# A minibinder against an archaeal MoaD/ThiS family protein

A phenylalanine sits just ahead of the two terminal glycines of our target, a MoaD/ThiS family protein from an uncultured archaeon. It marks one end of a site that runs across hydrophobic strands to a positively charged loop.

Target sequence: MERNGTRETGRPGRPDIRLDGRKTAVVGRPGSVRELLALLKISPQEALVRVDGKIRPDGFGLAGAKKVEIIRVVFGG

Starting binder, 90 residues: SKVENAIAEVRNLFKKRPFKKVVILSANAEVAEKIVEKLKKLGIKYELITVPEEKMIEEAKKAVRKYKKQNSIVILVNEDGEITVYAPPQ

Co-folded model of the target and the binder:
């Protein structure tokens, strides 16, 4: 019975960025996945990045992105 | 094209190291088929796994861990046909 519909009309200019499931604050507004990973000191070879529900390559632009999820993976084991 | 760029990257990686195969996790059948056709022509071993977009993170994590042990390249293809190439470090 406690149904709450979507009622948010604000437009923050920032995506919700999560690193390994935890909300992460980032200084500045990186324009691409590559720039975001660089700010976080994460190699593109060490992370999967999902932007608005889809895995995106490191050149993908973040203009208009609402949710960015970064999942670190370790290629060495 | 996206496919040509990804194949060029794979070819460059194979020149540097004797990778065992390419594993493709894909949510886009058309793009995956184009990648496979190019790999066949180059004589590169491959495995194609169809994965829905909503499962791609989970499956990609498993694939990266598994195929690092097997000295294999992992390619991810999302629903929009965007291609990401992962190669294990030396």
């Amino acid at each position: 019975m406690e149904r709450n519909g979507t009622r948010e009309t604000g437009r923050p200019g920032r995506p919700d960025i999560r690193l390994d499931g935890r909300k992460t604050a980032v200084v500045g507004r990186p324009g691409s996945v590559r720039e975001l990973l660089a700010l976080l000191k994460i190699s593109p070879q060490e992370a999967l990045v999902r932007v608005d529900g889809k895995i995106r390559p490191d050149g993908f632009g973040l203009a208009g992105a609402k949710k960015v999820e970064i999942i670190r993976v370790v290629f060495g084991g | 094209s996206k496919v040509e760029n990804a194949i060029a990257e794979v070819r460059n990686l194979f020149k540097k190291r004797p990778f065992k195969k390419v594993v493709i996790l894909s949510a886009n059948a058309e793009v995956a088929e184009k990648i496979v056709e190019k790999l066949k022509k180059l004589g590169i071993k491959y495995e194609l796994i169809t994965v829905p977009e909503e499962k791609m993170i989970e499956e990609a994590k498993k694939a990266v861990r598994k195929y690092k042990k097997q000295n294999s390249i992992v390619i991810l293809v999302n629903e929009d046909g965007e291609i990401t190439v992962y190669a294990p470090p030396q």

All structures and binding effects here are computed, and none has been tested experimentally.

The binder lays helix 3 across target L48, I55, I71 and V73, reaching the phenylalanine, F75. Binder E79, D80 and E82 face the charged loop at target K54 and R56. Each step starts from the running best, and only substitutions that improve on it are carried forward.

## Helix 3 and the hydrophobic strands

Step 1 combines M56V and V64N in helix 3, where the methionine touches target I55 and the valine meets target V73 and F75. If these substitutions were made, binding would be expected to suffer. The model finds no reliable placement for the variant. Shortening one hydrophobic side chain and making another polar could both loosen the helix, but their effects cannot be separated.

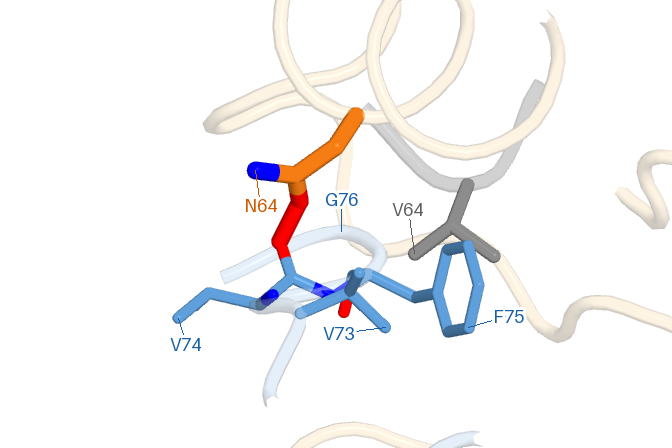
Binder V64N, with the old side chain in gray, the new one in orange, and target V73, V74, F75 and G76 in blue. In every panel, a dashed line is a polar contact in that particular model; the text follows the consensus of the predictions, so the two can differ.

Step 2 pairs E54R with K61R. Binder E54 has no consistent partner, while K61 rests against target I71. Introduced into the running best, the pair produces a large predicted loss in binding, and the docking becomes uncertain. Added positive charge near a basic site may be responsible, as may the broader arginine head beside I71.

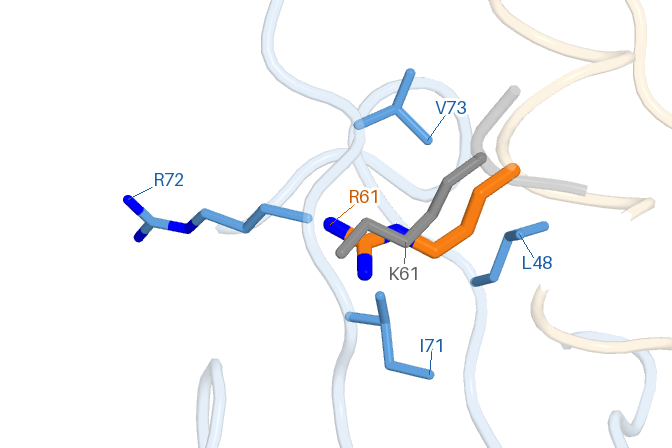
Binder K61R beside target L48, I71, R72 and V73.

Step 3, I57V, removes a methyl group from a side chain nestled among target L48, R50, I55 and I71. Edited this way, the binder is predicted to bind more strongly. Valine lets go of L48 and keeps the other contacts, so a smaller branched side chain may simply fit more comfortably. I57V is carried forward.

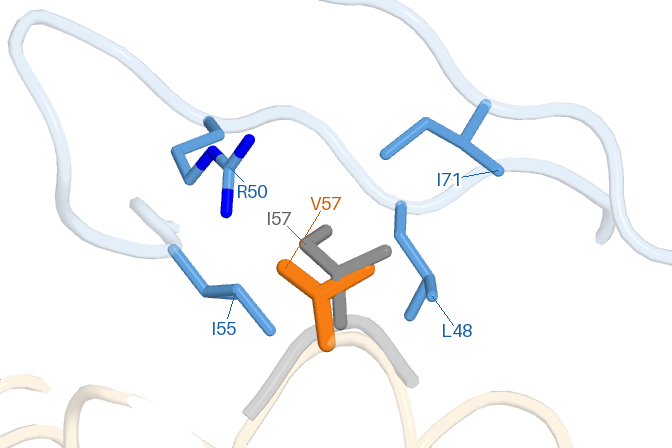
Binder I57V among target L48, R50, I55 and I71.

## The charged loop and the edges of the site

Step 4 is E82A in strand 4. The glutamate forms a salt bridge with target R56 and lies against target P57 and F60. With alanine, the binder may well bind far less avidly, according to the prediction. No convincing complex emerges, probably because a methyl group supplies neither the charge nor the reach of glutamate.

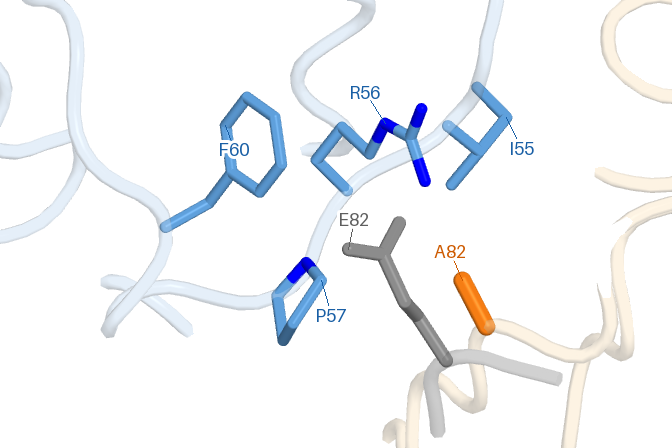
Binder E82A near target R56, P57 and F60.

Step 5 combines R65Y, at a helix position with no stable target contact, and E82R, which replaces the partner of target R56. If both were made, predicted binding would be severely compromised. The binder's position is left unresolved. Repulsion between the new arginine and R56 is a natural explanation, though the tyrosine may contribute.

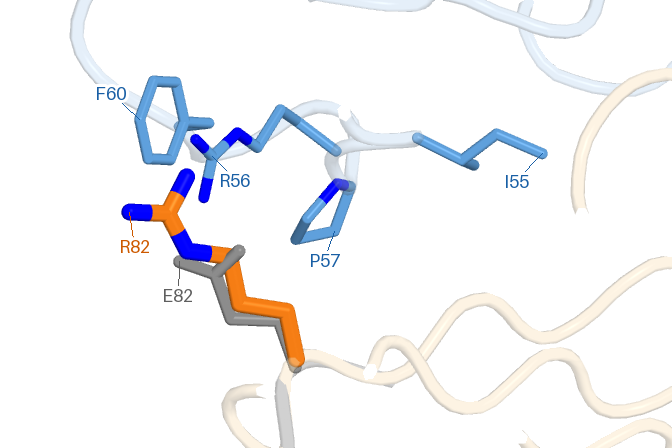
Binder E82R, laid onto the earlier design's pose, with target R56, P57 and F60.

Step 6, E53K, reverses the charge of a helix 3 residue lying against target K54. In the running best, it produces a large loss in computed binding. There is no dependable model of the new contacts, but a lysine would presumably repel K54 where glutamate complements it.

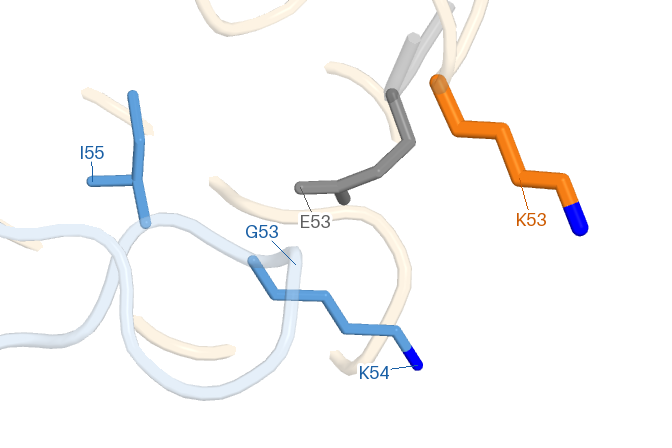
Binder E53K, superimposed on the earlier design's pose, with target G53, K54 and I55.

Step 7 makes K68L in the loop after helix 3. The lysine touches target F75 and G76 and hydrogen-bonds to the F75 backbone. So edited, the binder is expected to bind about as strongly as before. Leucine keeps only the packing with F75, while binder R65 picks up target V73 and binder E79 leans on target K54. These changes may cancel out, and K68 stays.

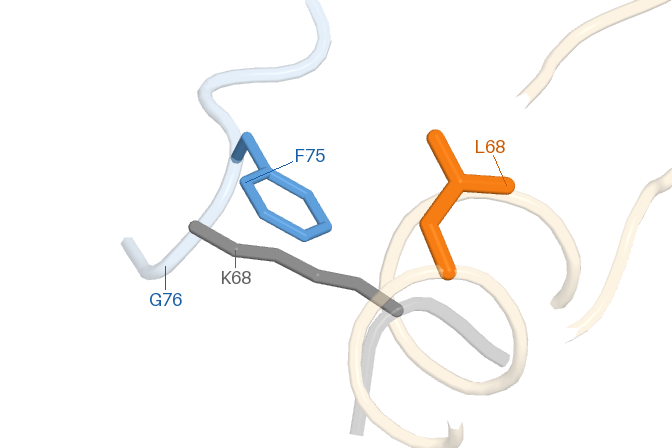
Binder K68L beside target F75 and G76.

Step 8, E82F, puts an aromatic ring in place of the glutamate that pairs with target R56 and touches P57 and F60. With it, the model suggests, the binder may well bind less avidly. The ring touches the same residues but cannot form the salt bridge. Elsewhere, binder E53 now forms a salt bridge with target K54, and binder Y86 and P89 gain contacts with target Q45, but binder M56 and A60 lose target I55 and L48. Since the penalty is milder than with alanine, bulk seems to replace part of what glutamate provides.

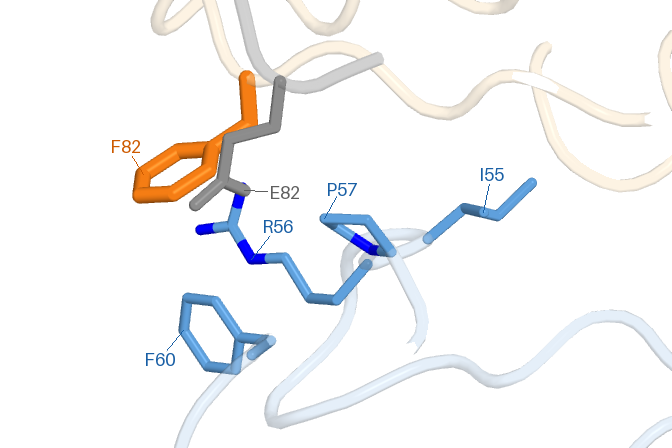
Binder E82F against target R56, P57 and F60.

## Backbone contacts and the flanking loops

Step 9 joins D80A to Y86S. Binder D80 forms salt bridges with target K54 and R56, while Y86 covers target Q45, A47 and L48 and hydrogen-bonds to the A47 backbone. If both were replaced, binding would be expected to fall sharply. The variant has no well-defined binding mode. It gives up both an acid and an aromatic surface, and either loss could be decisive.

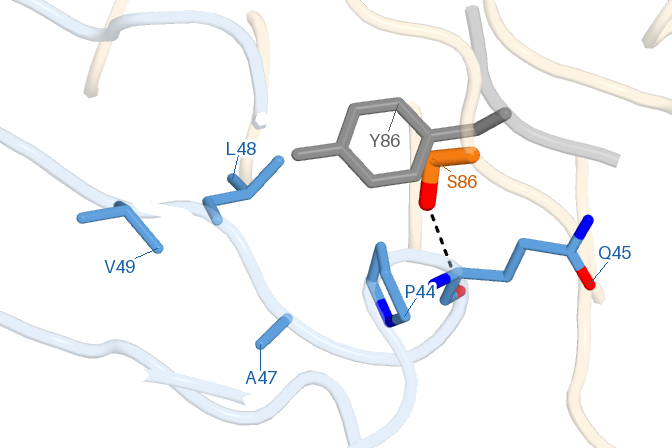
Binder Y86S near target P44, Q45, A47 and L48.

Step 10 is N78Y in strand 3, where the asparagine hydrogen-bonds to the backbone of target I55. Introduced into the running best, it produces a steep predicted loss in binding. The binder cannot be placed with confidence, and tyrosine is probably too large to reproduce the close approach of the small amide.

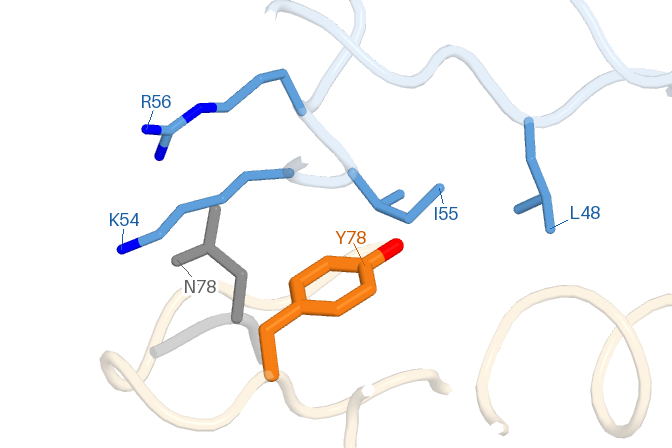
Binder N78Y with target L48, K54, I55 and R56.

Step 11, A87L, enlarges a loop residue whose backbone hydrogen-bonds to target Q45. If the binder is edited this way, it is predicted to bind more strongly. The hydrogen bond persists, leucine gains no new partner, and binder V64, P88 and P89 lose touch with target F75. The contacts do not explain the gain. A87L joins I57V in the running best.

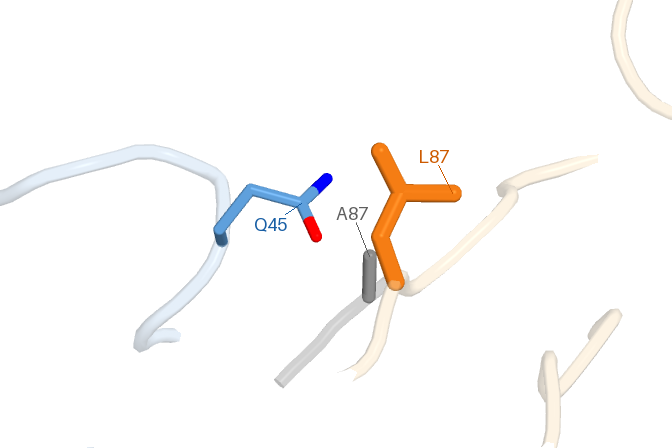
Binder A87L beside target Q45.

Step 12 tries E53K in this new background, where the glutamate touches target K54 and hydrogen-bonds to the backbone of target I55. With lysine, the binder is expected to bind far less avidly. Again no trustworthy arrangement appears, consistent with a need for negative charge or a hydrogen-bond acceptor here.

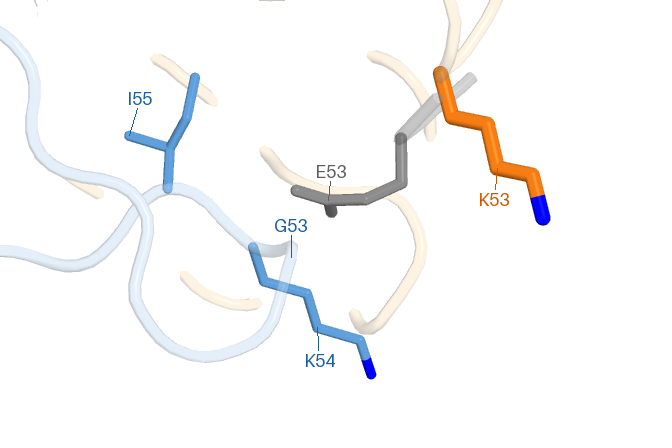
Binder E53K near target G53, K54 and I55.

Step 13 combines E53P and E82R, replacing the glutamate at target K54 and I55 and the one at target R56, P57 and F60. If these changes were made, modeled binding would be badly compromised. The geometry of the complex is uncertain. Losing both acids probably spoils the charge match, and proline may also disturb helix 3.

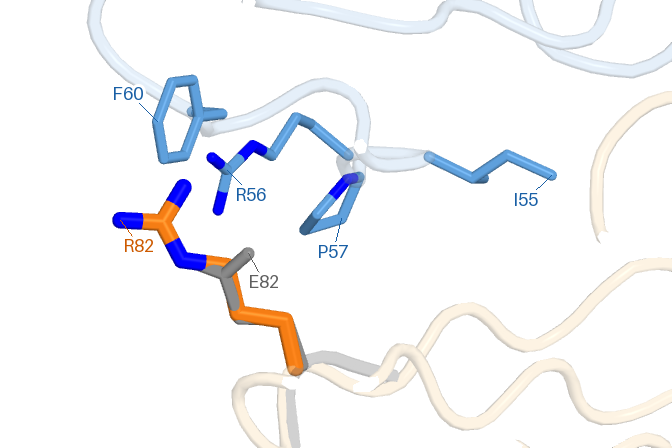
Binder E82R, overlaid on the earlier design's pose, with target R56, P57 and F60.

## Around the target's C-terminal tail

Step 14, K69L, changes a binder loop residue that makes no lasting contact with the target. Placed in the running best, it produces a large loss in predicted binding. Leucine finds no steady partner either, but binder K61 shifts from target I71 to V73, and binder A60 and L76 lose target L48 and I55. The effect looks indirect, and its cause is unclear.

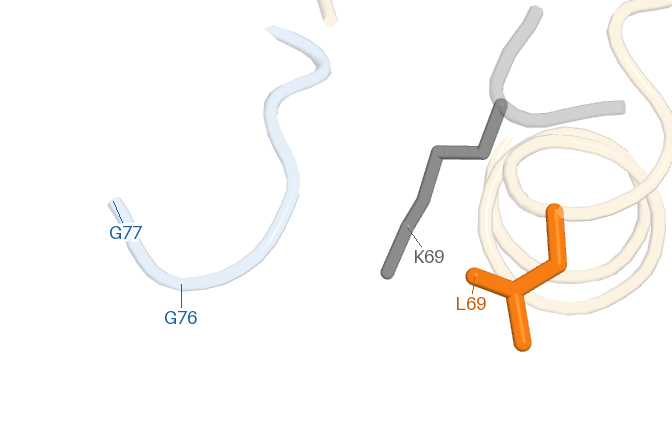
Binder K69L with target G76 and G77.

Step 15 pairs V64F with Y86K. The valine now touches only target V73, while the tyrosine lies over target Q45, A47 and L48 and bonds to the A47 backbone. Edited at both positions, the binder is predicted to bind more strongly.

Binder F64 spans target L48, V73 and F75, and its backbone hydrogen-bonds to that of target G76. Binder K86 bonds to the backbones of target P44 and A47 and touches F75. Binder V74 and K68 also gain contacts with the tail, while binder V57, A60 and K61 release target R50, L48 and I71, with K61 moving to V73. Lysine's amino group suits exposed carbonyls, and the tail may be better enclosed, but neither substitution can be credited alone. Both are carried forward.

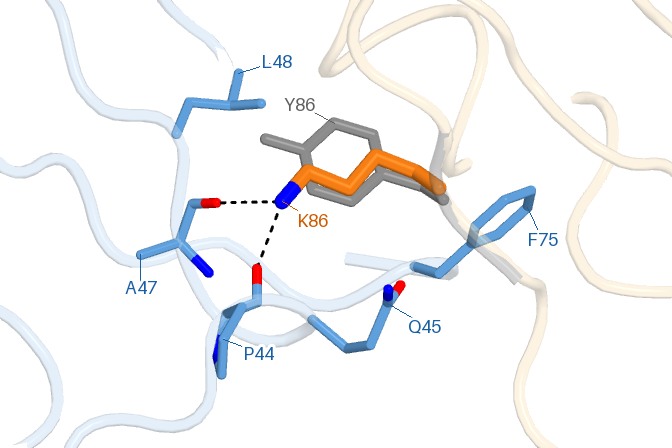
Binder Y86K among target P44, Q45, A47, L48 and F75.

Step 16 is K68M, at a lysine that now touches target G76. With methionine, the prediction suggests the binder may well bind much as before. The new side chain meets target F75 instead, while binder V74 and P88 lose that ring. As with leucine here, contacts seem to be traded for no net benefit, and K68 stays.

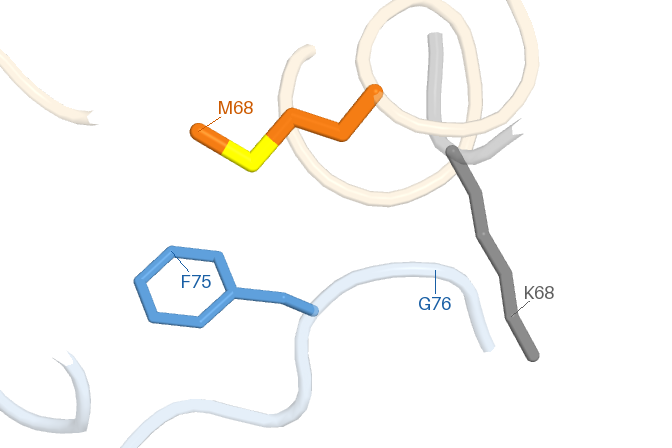
Binder K68M beside target F75 and G76.

Step 17, F64I, replaces the residue that spans target L48, V73 and F75 and bonds to the G76 backbone. If it were made, binding would be expected to weaken. Isoleucine keeps L48 and V73 but loses F75 and the hydrogen bond. Binder V74 also loses F75, binder L76 loses L48, and binder K68 slips from G76 to F75. A side chain branched close to the backbone may seat the tail less well.

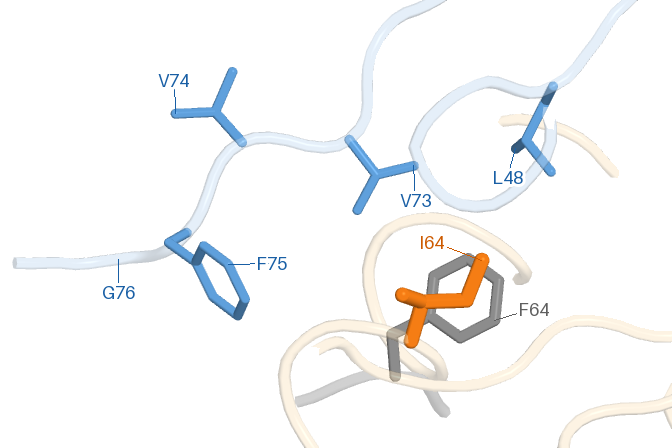
Binder F64I with target L48, V73, F75 and G76.

Step 18, F64A, strips the same ring from among target L48, V73 and F75. Introduced into the running best, it produces essentially no net change in predicted binding, so F64 stays. Alanine keeps only F75, but binder A60 now touches that ring too, binder K86 reaches target L48, and binder L87 rests on target Q45. This repacking may offset the losses, which include the bond to G76. Bulk at position 64 is apparently dispensable, and contact with F75, which isoleucine lacks, may matter more.

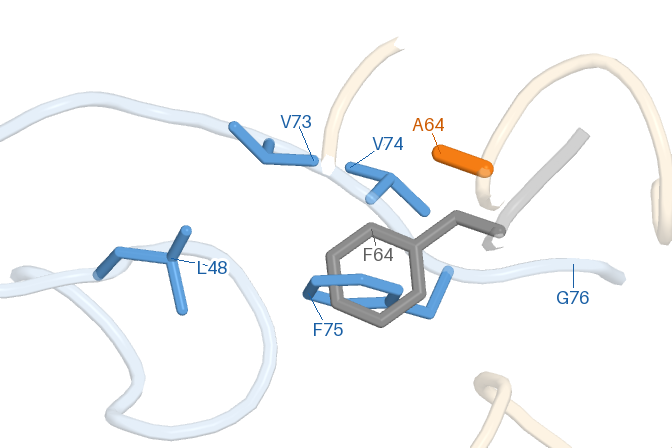
Binder F64A with target L48, V73, F75 and G76.

## The whole interface

The best design overall comes from step 15 and carries I57V, V64F, Y86K and A87L. Its predicted binding is far better than that of the starting binder, and its interface is modeled with confidence.

Final sequence: SKVENAIAEVRNLFKKRPFKKVVILSANAEVAEKIVEKLKKLGIKYELITVPEEKMVEEAKKAFRKYKKQNSIVILVNEDGEITVKLPPQ

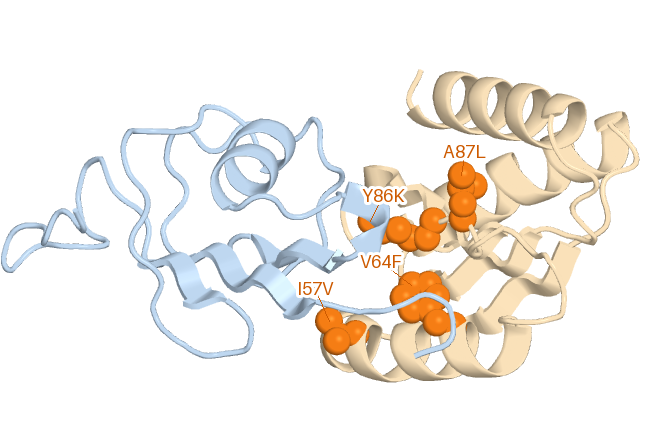
The final complex, with the target in pale blue, the binder in pale orange, and side chains that differ from the start as orange spheres.

The predictions favor an acidic, hydrogen-bonding surface opposite target K54, I55 and R56. That means glutamate at binder positions 53 and 82 and a compact asparagine at 78. Binder D80 probably helps as well, although it is never changed alone.

Over the hydrophobic strands, they favor nonpolar binder residues, with methionine retained at 56 and valine preferred to isoleucine at 57. Around target F75, they favor phenylalanine or alanine at binder position 64, together with a lysine at 86 that reaches the target backbone. Leucine is preferred to alanine at 87, and position 68 accepts lysine, leucine or methionine.

The changes to avoid in the binder are positive charge facing the basic loop, loss of the acid at 82, a bulky ring at 78 and isoleucine at 64. The predictions also argue against leucine in place of K69, even though that residue has no steady contact with the target.